Side-chain changes in a minibinder for ZapA

A lone phenylalanine on a strand stands out among the many leucines of this largely helical site. It belongs to our target, the cell division protein ZapA from Pseudoalteromonas. The binder has 64 residues and meets the site with two helices and their adjoining loops. Every structure and every effect on binding here is computed, not measured.

Target sequence: MSESPEQVTVTLLGKSHQFSCTPGQQQALIDAVDLLNGRVDEMRQRNTVRSDHNALLLAALHLCHELLALQNDTQQAEQTLQQLTQRISTQMERA

Starting binder: MEITAERVKAIIRLWQRLLRRNPGLSPILFFIGMAAVTALKEALADIRAEERRRGIPPDDENDQ

Each mutant is made from, and compared with, the best design so far, called the incumbent. Its changes carry forward only if it takes the incumbent's place.

Problem. Is phenylalanine 31 to asparagine good or bad for binding?

Solution. Very bad, by prediction. Phe31, on the binder's second helix, rests against target Gln25, Ala28 and Leu29. With asparagine, the binder cannot be placed reliably, perhaps because a small polar amide cannot cover the surface that the ring does.

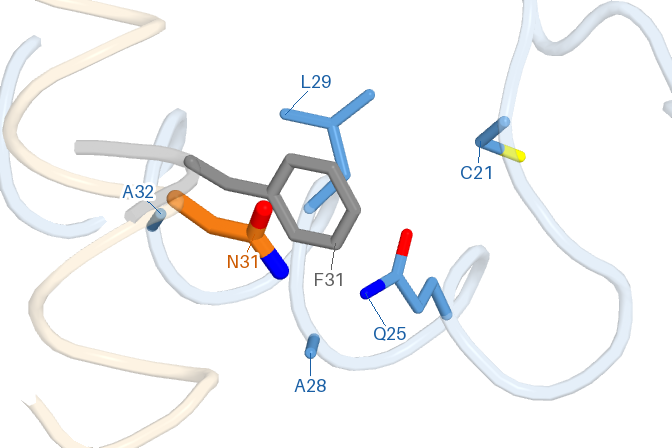
Phenylalanine 31 to asparagine, with the old side chain gray, the new one orange, and target residues including Gln25, Ala28 and Leu29 blue. Each close-up shows one of several predicted models, with close polar atoms joined by dashes; the text counts only contacts that most of the models share.

Problem. Does phenylalanine 31 to threonine make a weaker or stronger partner?

Solution. Far weaker, the prediction says, and again the placement is uncertain. Threonine offers a methyl group, but probably too little reach and nonpolar surface to replace the ring against target Ala28 and Leu29.

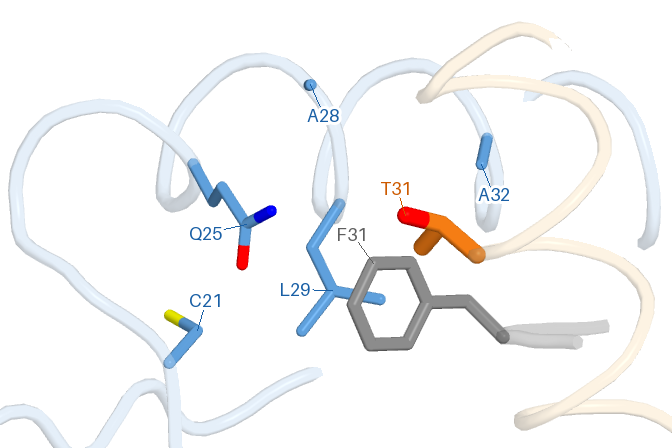
Phenylalanine 31 to threonine, beside target Gln25, Ala28 and Leu29.

Problem. How does phenylalanine 31 to glutamate, with isoleucine 47 to valine, change affinity?

Solution. It lowers predicted affinity sharply, leaving no dependable complex. Binder Ile47, farther along the second helix, has no lasting target contact. Putting a charge in the ring's place is therefore the likelier cause, though the changes are not separated.

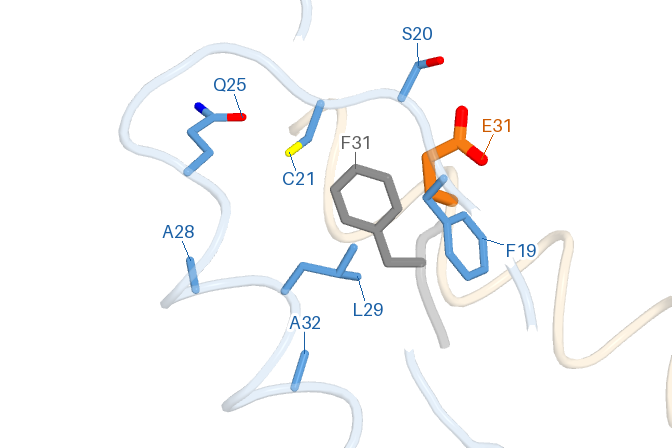
Phenylalanine 31 to glutamate, near target Cys21, Gln25 and Leu29.

Problem. A basic question: what does threonine 38 to phenylalanine do to affinity?

Solution. It reduces the computed affinity. Thr38, on the binder's second helix, lies against target Leu12, His17 and Phe19, the lone phenylalanine. Another ring may be too bulky for this strand surface, although the mutant's structure is too uncertain to show it.

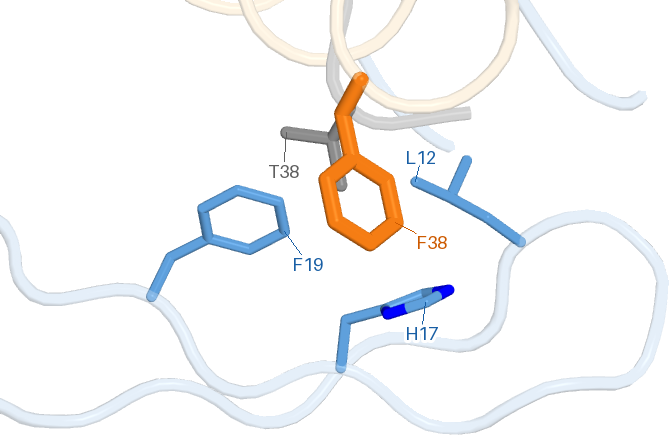
Threonine 38 to phenylalanine, with target Leu12, His17 and Phe19.

Problem. What is the net effect of proline 27 to tyrosine plus glutamate 42 to tyrosine?

Solution. A net loss in predicted binding. On the binder's second helix, Pro27 only grazes target Gln25 and Ala28, while Glu42 hydrogen-bonds to target His17. Losing that bond could matter, but with paired changes and no trustworthy new structure, we cannot assign the cause.

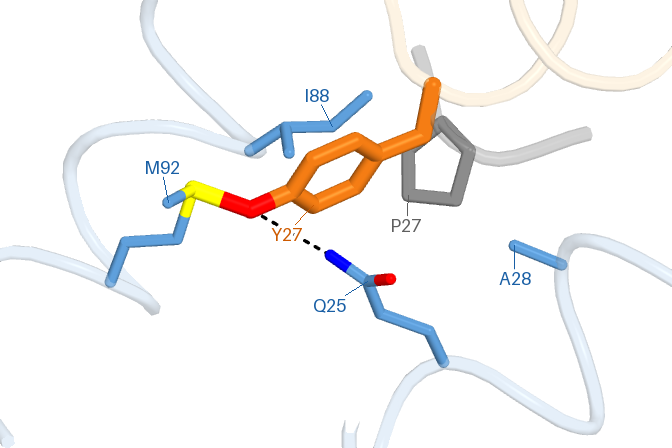
Proline 27 to tyrosine, near target Gln25 and Ala28.

Problem. Is tryptophan 15 to leucine, with proline 27 to leucine, an improvement?

Solution. No, it is a long step backward in modelled binding. Trp15, on the binder's first helix, hydrogen-bonds to the backbone of target Ala60 and touches target Leu63, Cys64 and Leu67. Leucine's side chain cannot make that bond, but the rigid binder Pro27 goes too. No reliable complex emerges, and either change could be responsible.

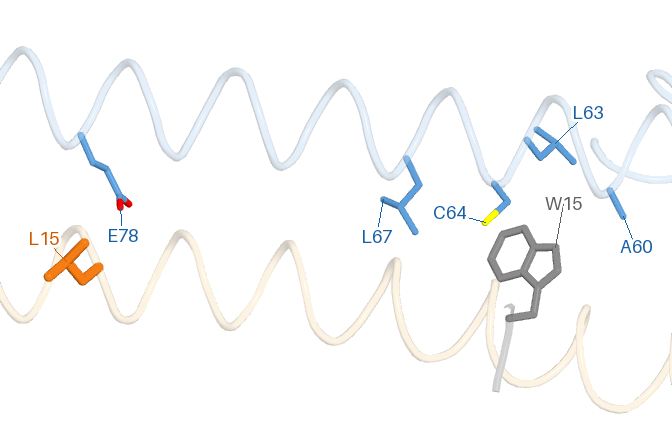
Tryptophan 15 to leucine, laid onto the earlier design's pose beside target Ala60, Leu63, Cys64 and Leu67.

Problem. Is alanine 35 to methionine good or bad for binding?

Solution. Bad, as computed. Ala35, on the binder's second helix, touches target Leu12. Methionine's long, flexible chain may settle poorly here, but there are no dependable new contacts to explain the loss.

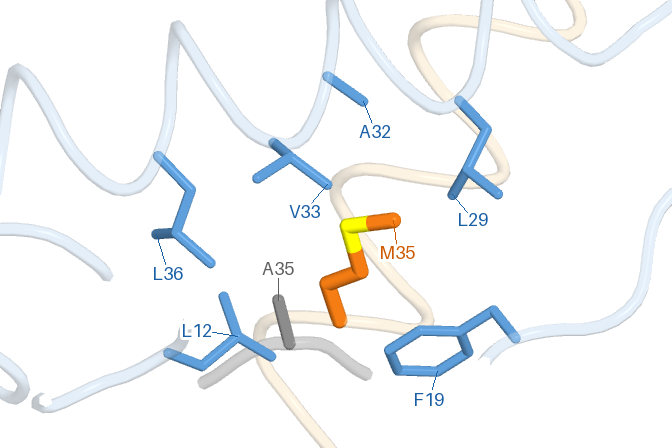
Alanine 35 to methionine, among target Leu12, Phe19, Leu29 and Val33.

Problem. Does phenylalanine 31 to glutamine, with leucine 40 to isoleucine, make a weaker or stronger partner?

Solution. Much weaker, by prediction, with no settled placement. Binder Leu40 meets target Leu56 and Leu57, and moving its branch point could disturb that fit. Still, the earlier polar replacements of binder Phe31 suggest that losing the ring is enough.

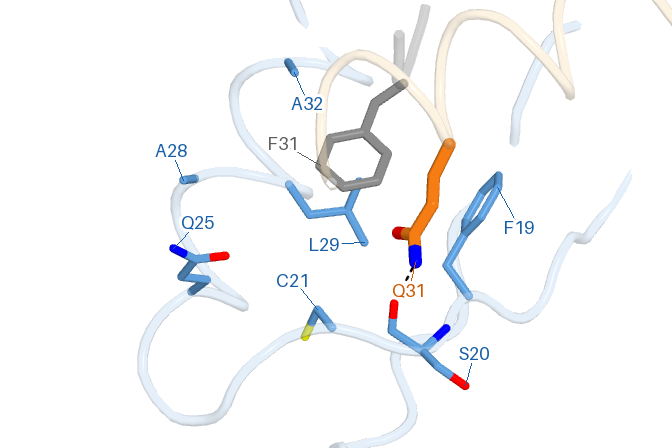
Phenylalanine 31 to glutamine, near target Gln25, Ala28 and Leu29.

Problem. How does glutamate 2 to aspartate, with alanine 35 to methionine, change affinity?

Solution. It is expected to lower it. Glu2, in the binder's opening loop, only brushes target Asn54, and the mutant's contacts are uncertain. Methionine is the likelier cause, since it also loses on its own.

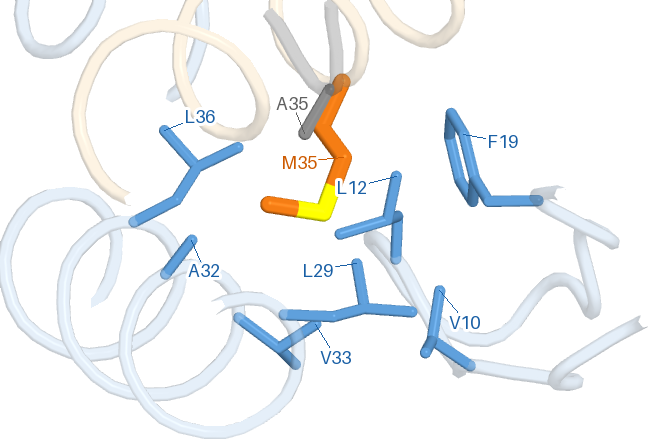
Alanine 35 to methionine, with target Val10, Leu12, Phe19 and Leu36.

Problem. What do isoleucine 28 to lysine and threonine 38 to leucine do to affinity?

Solution. They reduce predicted affinity. Ile28, on the binder's second helix, lies against target Asp31 and Ala32. Lysine could in principle pair with the aspartate, but no credible structure shows this. Lost nonpolar contact at 28 or extra bulk at 38 might explain the result.

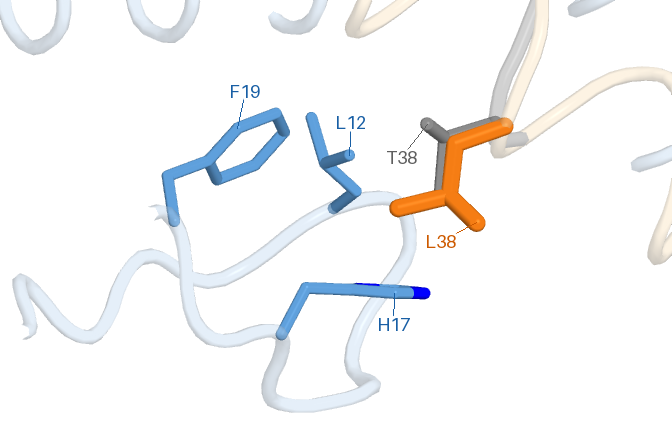
Threonine 38 to leucine, beside target Leu12, His17 and Phe19.

Problem. What is the net effect of isoleucine 11 to valine plus tryptophan 15 to isoleucine?

Solution. A net gain in predicted binding, and this mutant becomes the incumbent. On the binder's first helix, position 11 keeps target Leu57 but loses Leu61, while position 15 gives up its hydrogen bond and retains only target Cys64. Elsewhere, binder Met1 leaves target Leu58, but binder Ile32 and Ala39 gain target Leu63 and Leu12, respectively. Smaller side chains on the first helix may let the second settle closer, though neither change can take the credit alone.

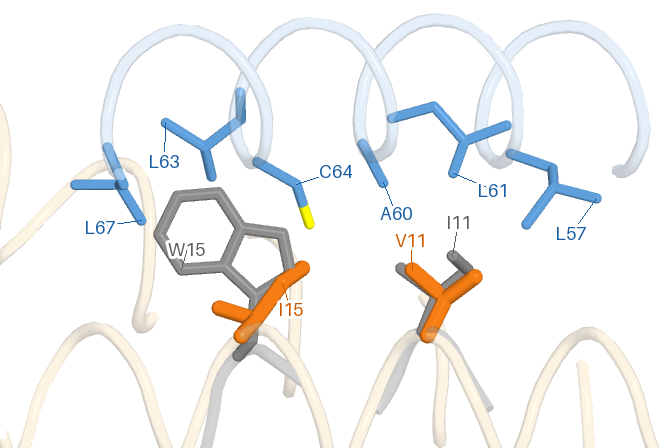
Isoleucine 11 to valine and tryptophan 15 to isoleucine, with target Leu57, Ala60, Leu61 and Cys64.

Problem. Is glutamate 6 to arginine an improvement over the incumbent?

Solution. No, predicted binding is on par, so Glu6 stays. Neither side chain at this first-helix position holds a target contact, which probably explains why reversing the charge matters so little.

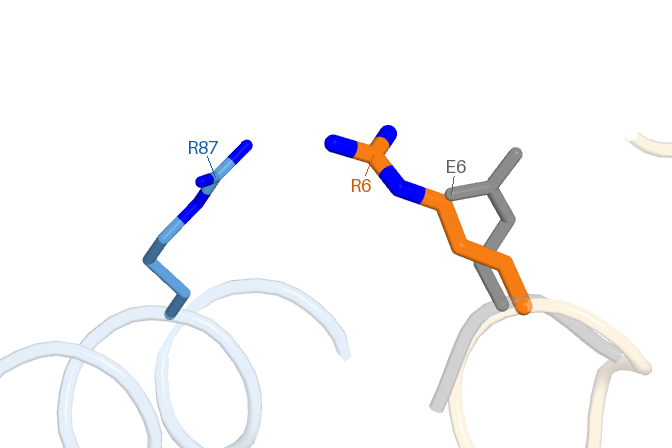
Glutamate 6 to arginine, with target Arg87 and the old binder laid onto the new pose.

Problem. Is alanine 43 to valine good or bad for binding?

Solution. Bad, by prediction. Both side chains meet target His53 from the binder's second helix, so the contacts do not explain the loss. Valine may fit too tightly, or suit the helix less well.

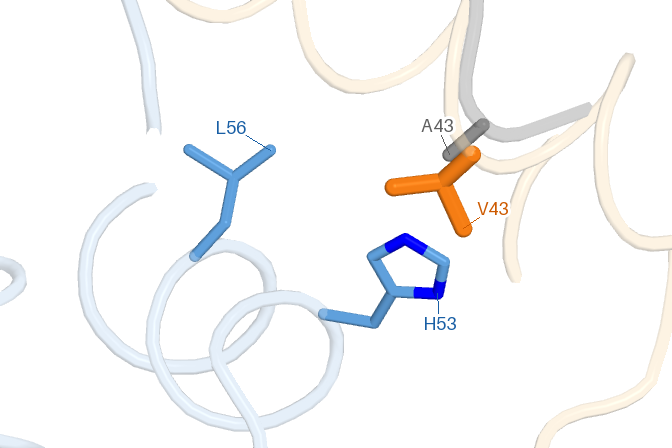
Alanine 43 to valine, near target His53 and Leu56, with the old binder laid onto the new pose.

Problem. Does isoleucine 32 to leucine make a weaker or stronger partner?

Solution. Stronger, as modelled, and Leu32 joins the incumbent's second helix. It keeps target Ala32, Leu35 and Leu63 and adds Leu36. Leucine is the same size as isoleucine but branches farther from the backbone, which seems to suit this leucine-lined patch.

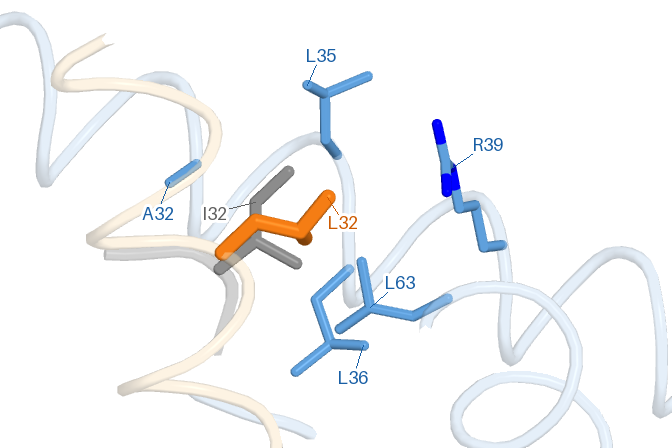
Isoleucine 32 to leucine, among target Ala32, Leu35, Leu36 and Leu63.

Problem. How does isoleucine 3 to valine, with arginine 21 to glutamate, change affinity?

Solution. It raises predicted affinity, and both changes carry forward. Val3, in the binder's opening loop, keeps target His53 and Leu57 and adds Asn54. At the end of the binder's first helix, Arg21 scarcely reaches target Gln71, whereas Glu21 hydrogen-bonds to it. A carboxylate is a good acceptor for glutamine's amide, but either change may supply the gain.

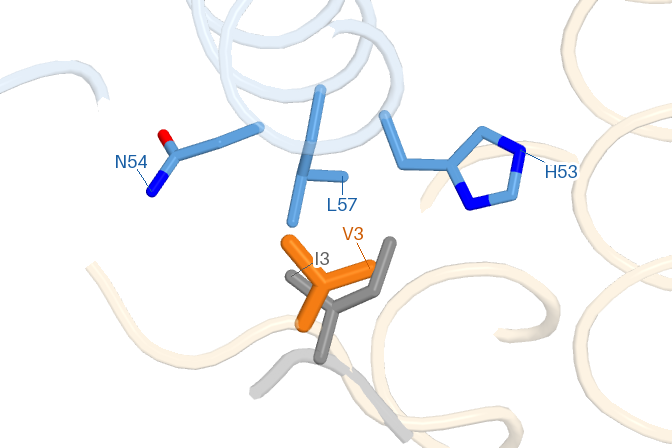
Isoleucine 3 to valine, beside target His53, Asn54 and Leu57.

Problem. Put simply, what do methionine 1 to histidine and alanine 36 to isoleucine do to affinity?

Solution. They greatly reduce the computed affinity. Binder Met1 makes a backbone hydrogen bond with target Asn54, while His1 holds no contact. Binder Ala36 only skims target Leu36 and Leu63, whereas Ile36 presses on both and on target Ala60, which binder Val11 and Leu40 now lose. The larger side chain may wedge its neighbours away, though the lost bond could also count.

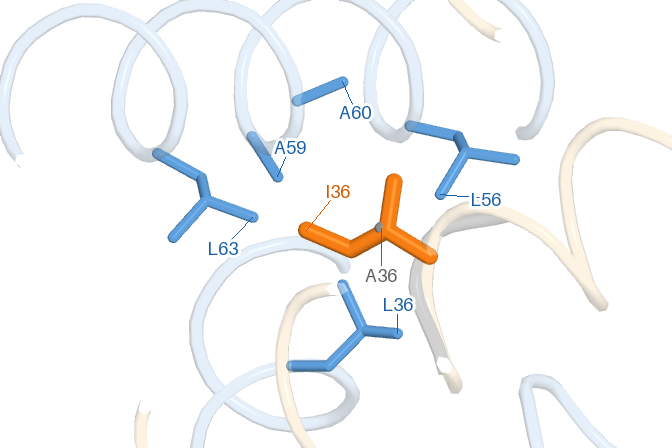
Alanine 36 to isoleucine, near target Leu36, Ala60 and Leu63, with the old binder laid onto the new pose.

Problem. What is the net effect of alanine 35 to leucine?

Solution. Essentially none is predicted, so binder Ala35 stays. Alanine makes only glancing contact in this incumbent, while leucine reaches target Leu12, Phe19, Leu29, Ala32 and Val33. Binder Ile28 gains target Ala28, but binder Leu32 loses target Ala32, so the rearrangement may offset the added packing. Size alone seems not to explain methionine's earlier loss, although that was in a different incumbent.

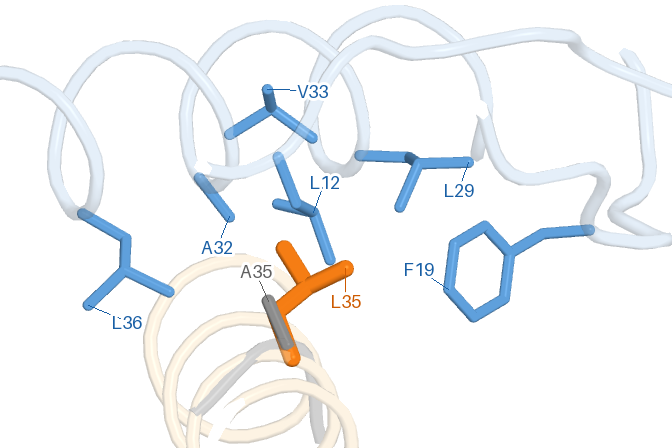
Alanine 35 to leucine, among target Leu12, Phe19, Leu29, Ala32 and Val33.

Problem. Is leucine 25 to phenylalanine an improvement?

Solution. No, modelled binding is about level, and Leu25 remains. From the loop between the binder's helices, both side chains touch target Leu67. The ring also reaches target Leu70, perhaps too near the site's edge to matter.

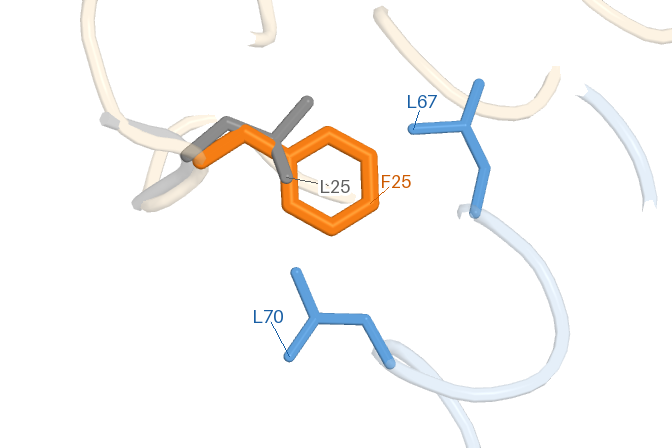
Leucine 25 to phenylalanine, beside target Leu67 and Leu70.

Problem. Is arginine 7 to valine, with glycine 33 to methionine, good or bad for binding?

Solution. Very bad, by prediction, and the incumbent stands. Binder Arg7 and Gly33, on the first and second helices, only graze target Leu57 and Leu63, respectively. Binder Val7 now meets target Leu57 and Ile88, and binder Met33 meets target Leu63 and Leu67. Binder Leu18 and Ile28 also gain contacts, but binder Met1, Val11 and Leu25 lose theirs with target Asn54, Ala60 and Leu67, respectively. Filling the space beside glycine may shift the binder, though neither change is tested alone.

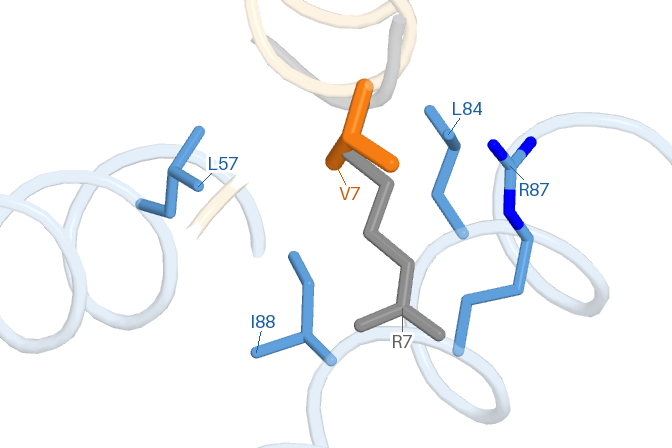
Arginine 7 to valine, near target Leu57 and Ile88, with the old binder laid onto the new pose.

The best design overall carries isoleucine 3 to valine, isoleucine 11 to valine, tryptophan 15 to isoleucine, arginine 21 to glutamate and isoleucine 32 to leucine. Its predicted binding is far better than the start's, and its interface is modelled with confidence.

Final binder: MEVTAERVKAVIRLIQRLLRENPGLSPILFFLGMAAVTALKEALADIRAEERRRGIPPDDENDQ

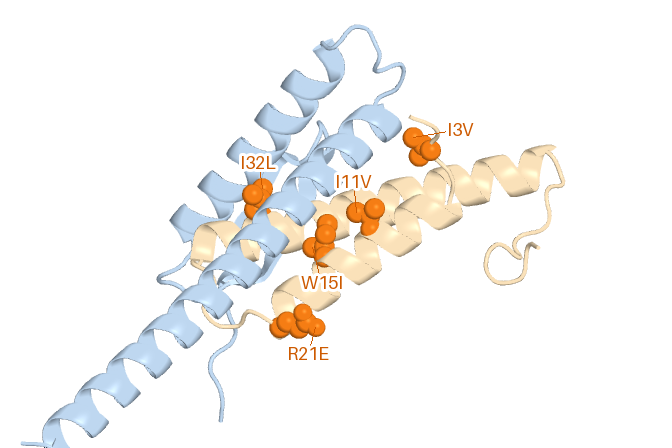
The whole final complex, with the target pale blue, the binder pale orange and side chains that differ from the start as orange spheres.

So what does ZapA want from a binder? The predictions favor a closely fitted nonpolar face. On the binder's second helix, that means the ring of Phe31 against target Cys21, Gln25, Ala28 and Leu29, leucine at 32 among the target's leucines, and compact Thr38 against the target's strands. Binder Ala39 and Leu40 cover target Leu56. Modest aliphatic side chains at binder positions 3, 11 and 15 suit the target helix from His53 to Cys64, though each was changed only as part of a pair. Around this face, the favored design places binder Glu21, Glu42 and Asp46 in hydrogen bonds with target Gln71, His17 and His53, respectively.

The predictions disfavor polar replacements at binder position 31, methionine at 35, large side chains at 38 and valine at 43. Paired changes also suggest caution about replacing binder Pro27 or adding bulk at 33 and 36. Extra contact alone does not ensure better predicted binding: a side chain seems to help most when it fits without displacing its neighbours.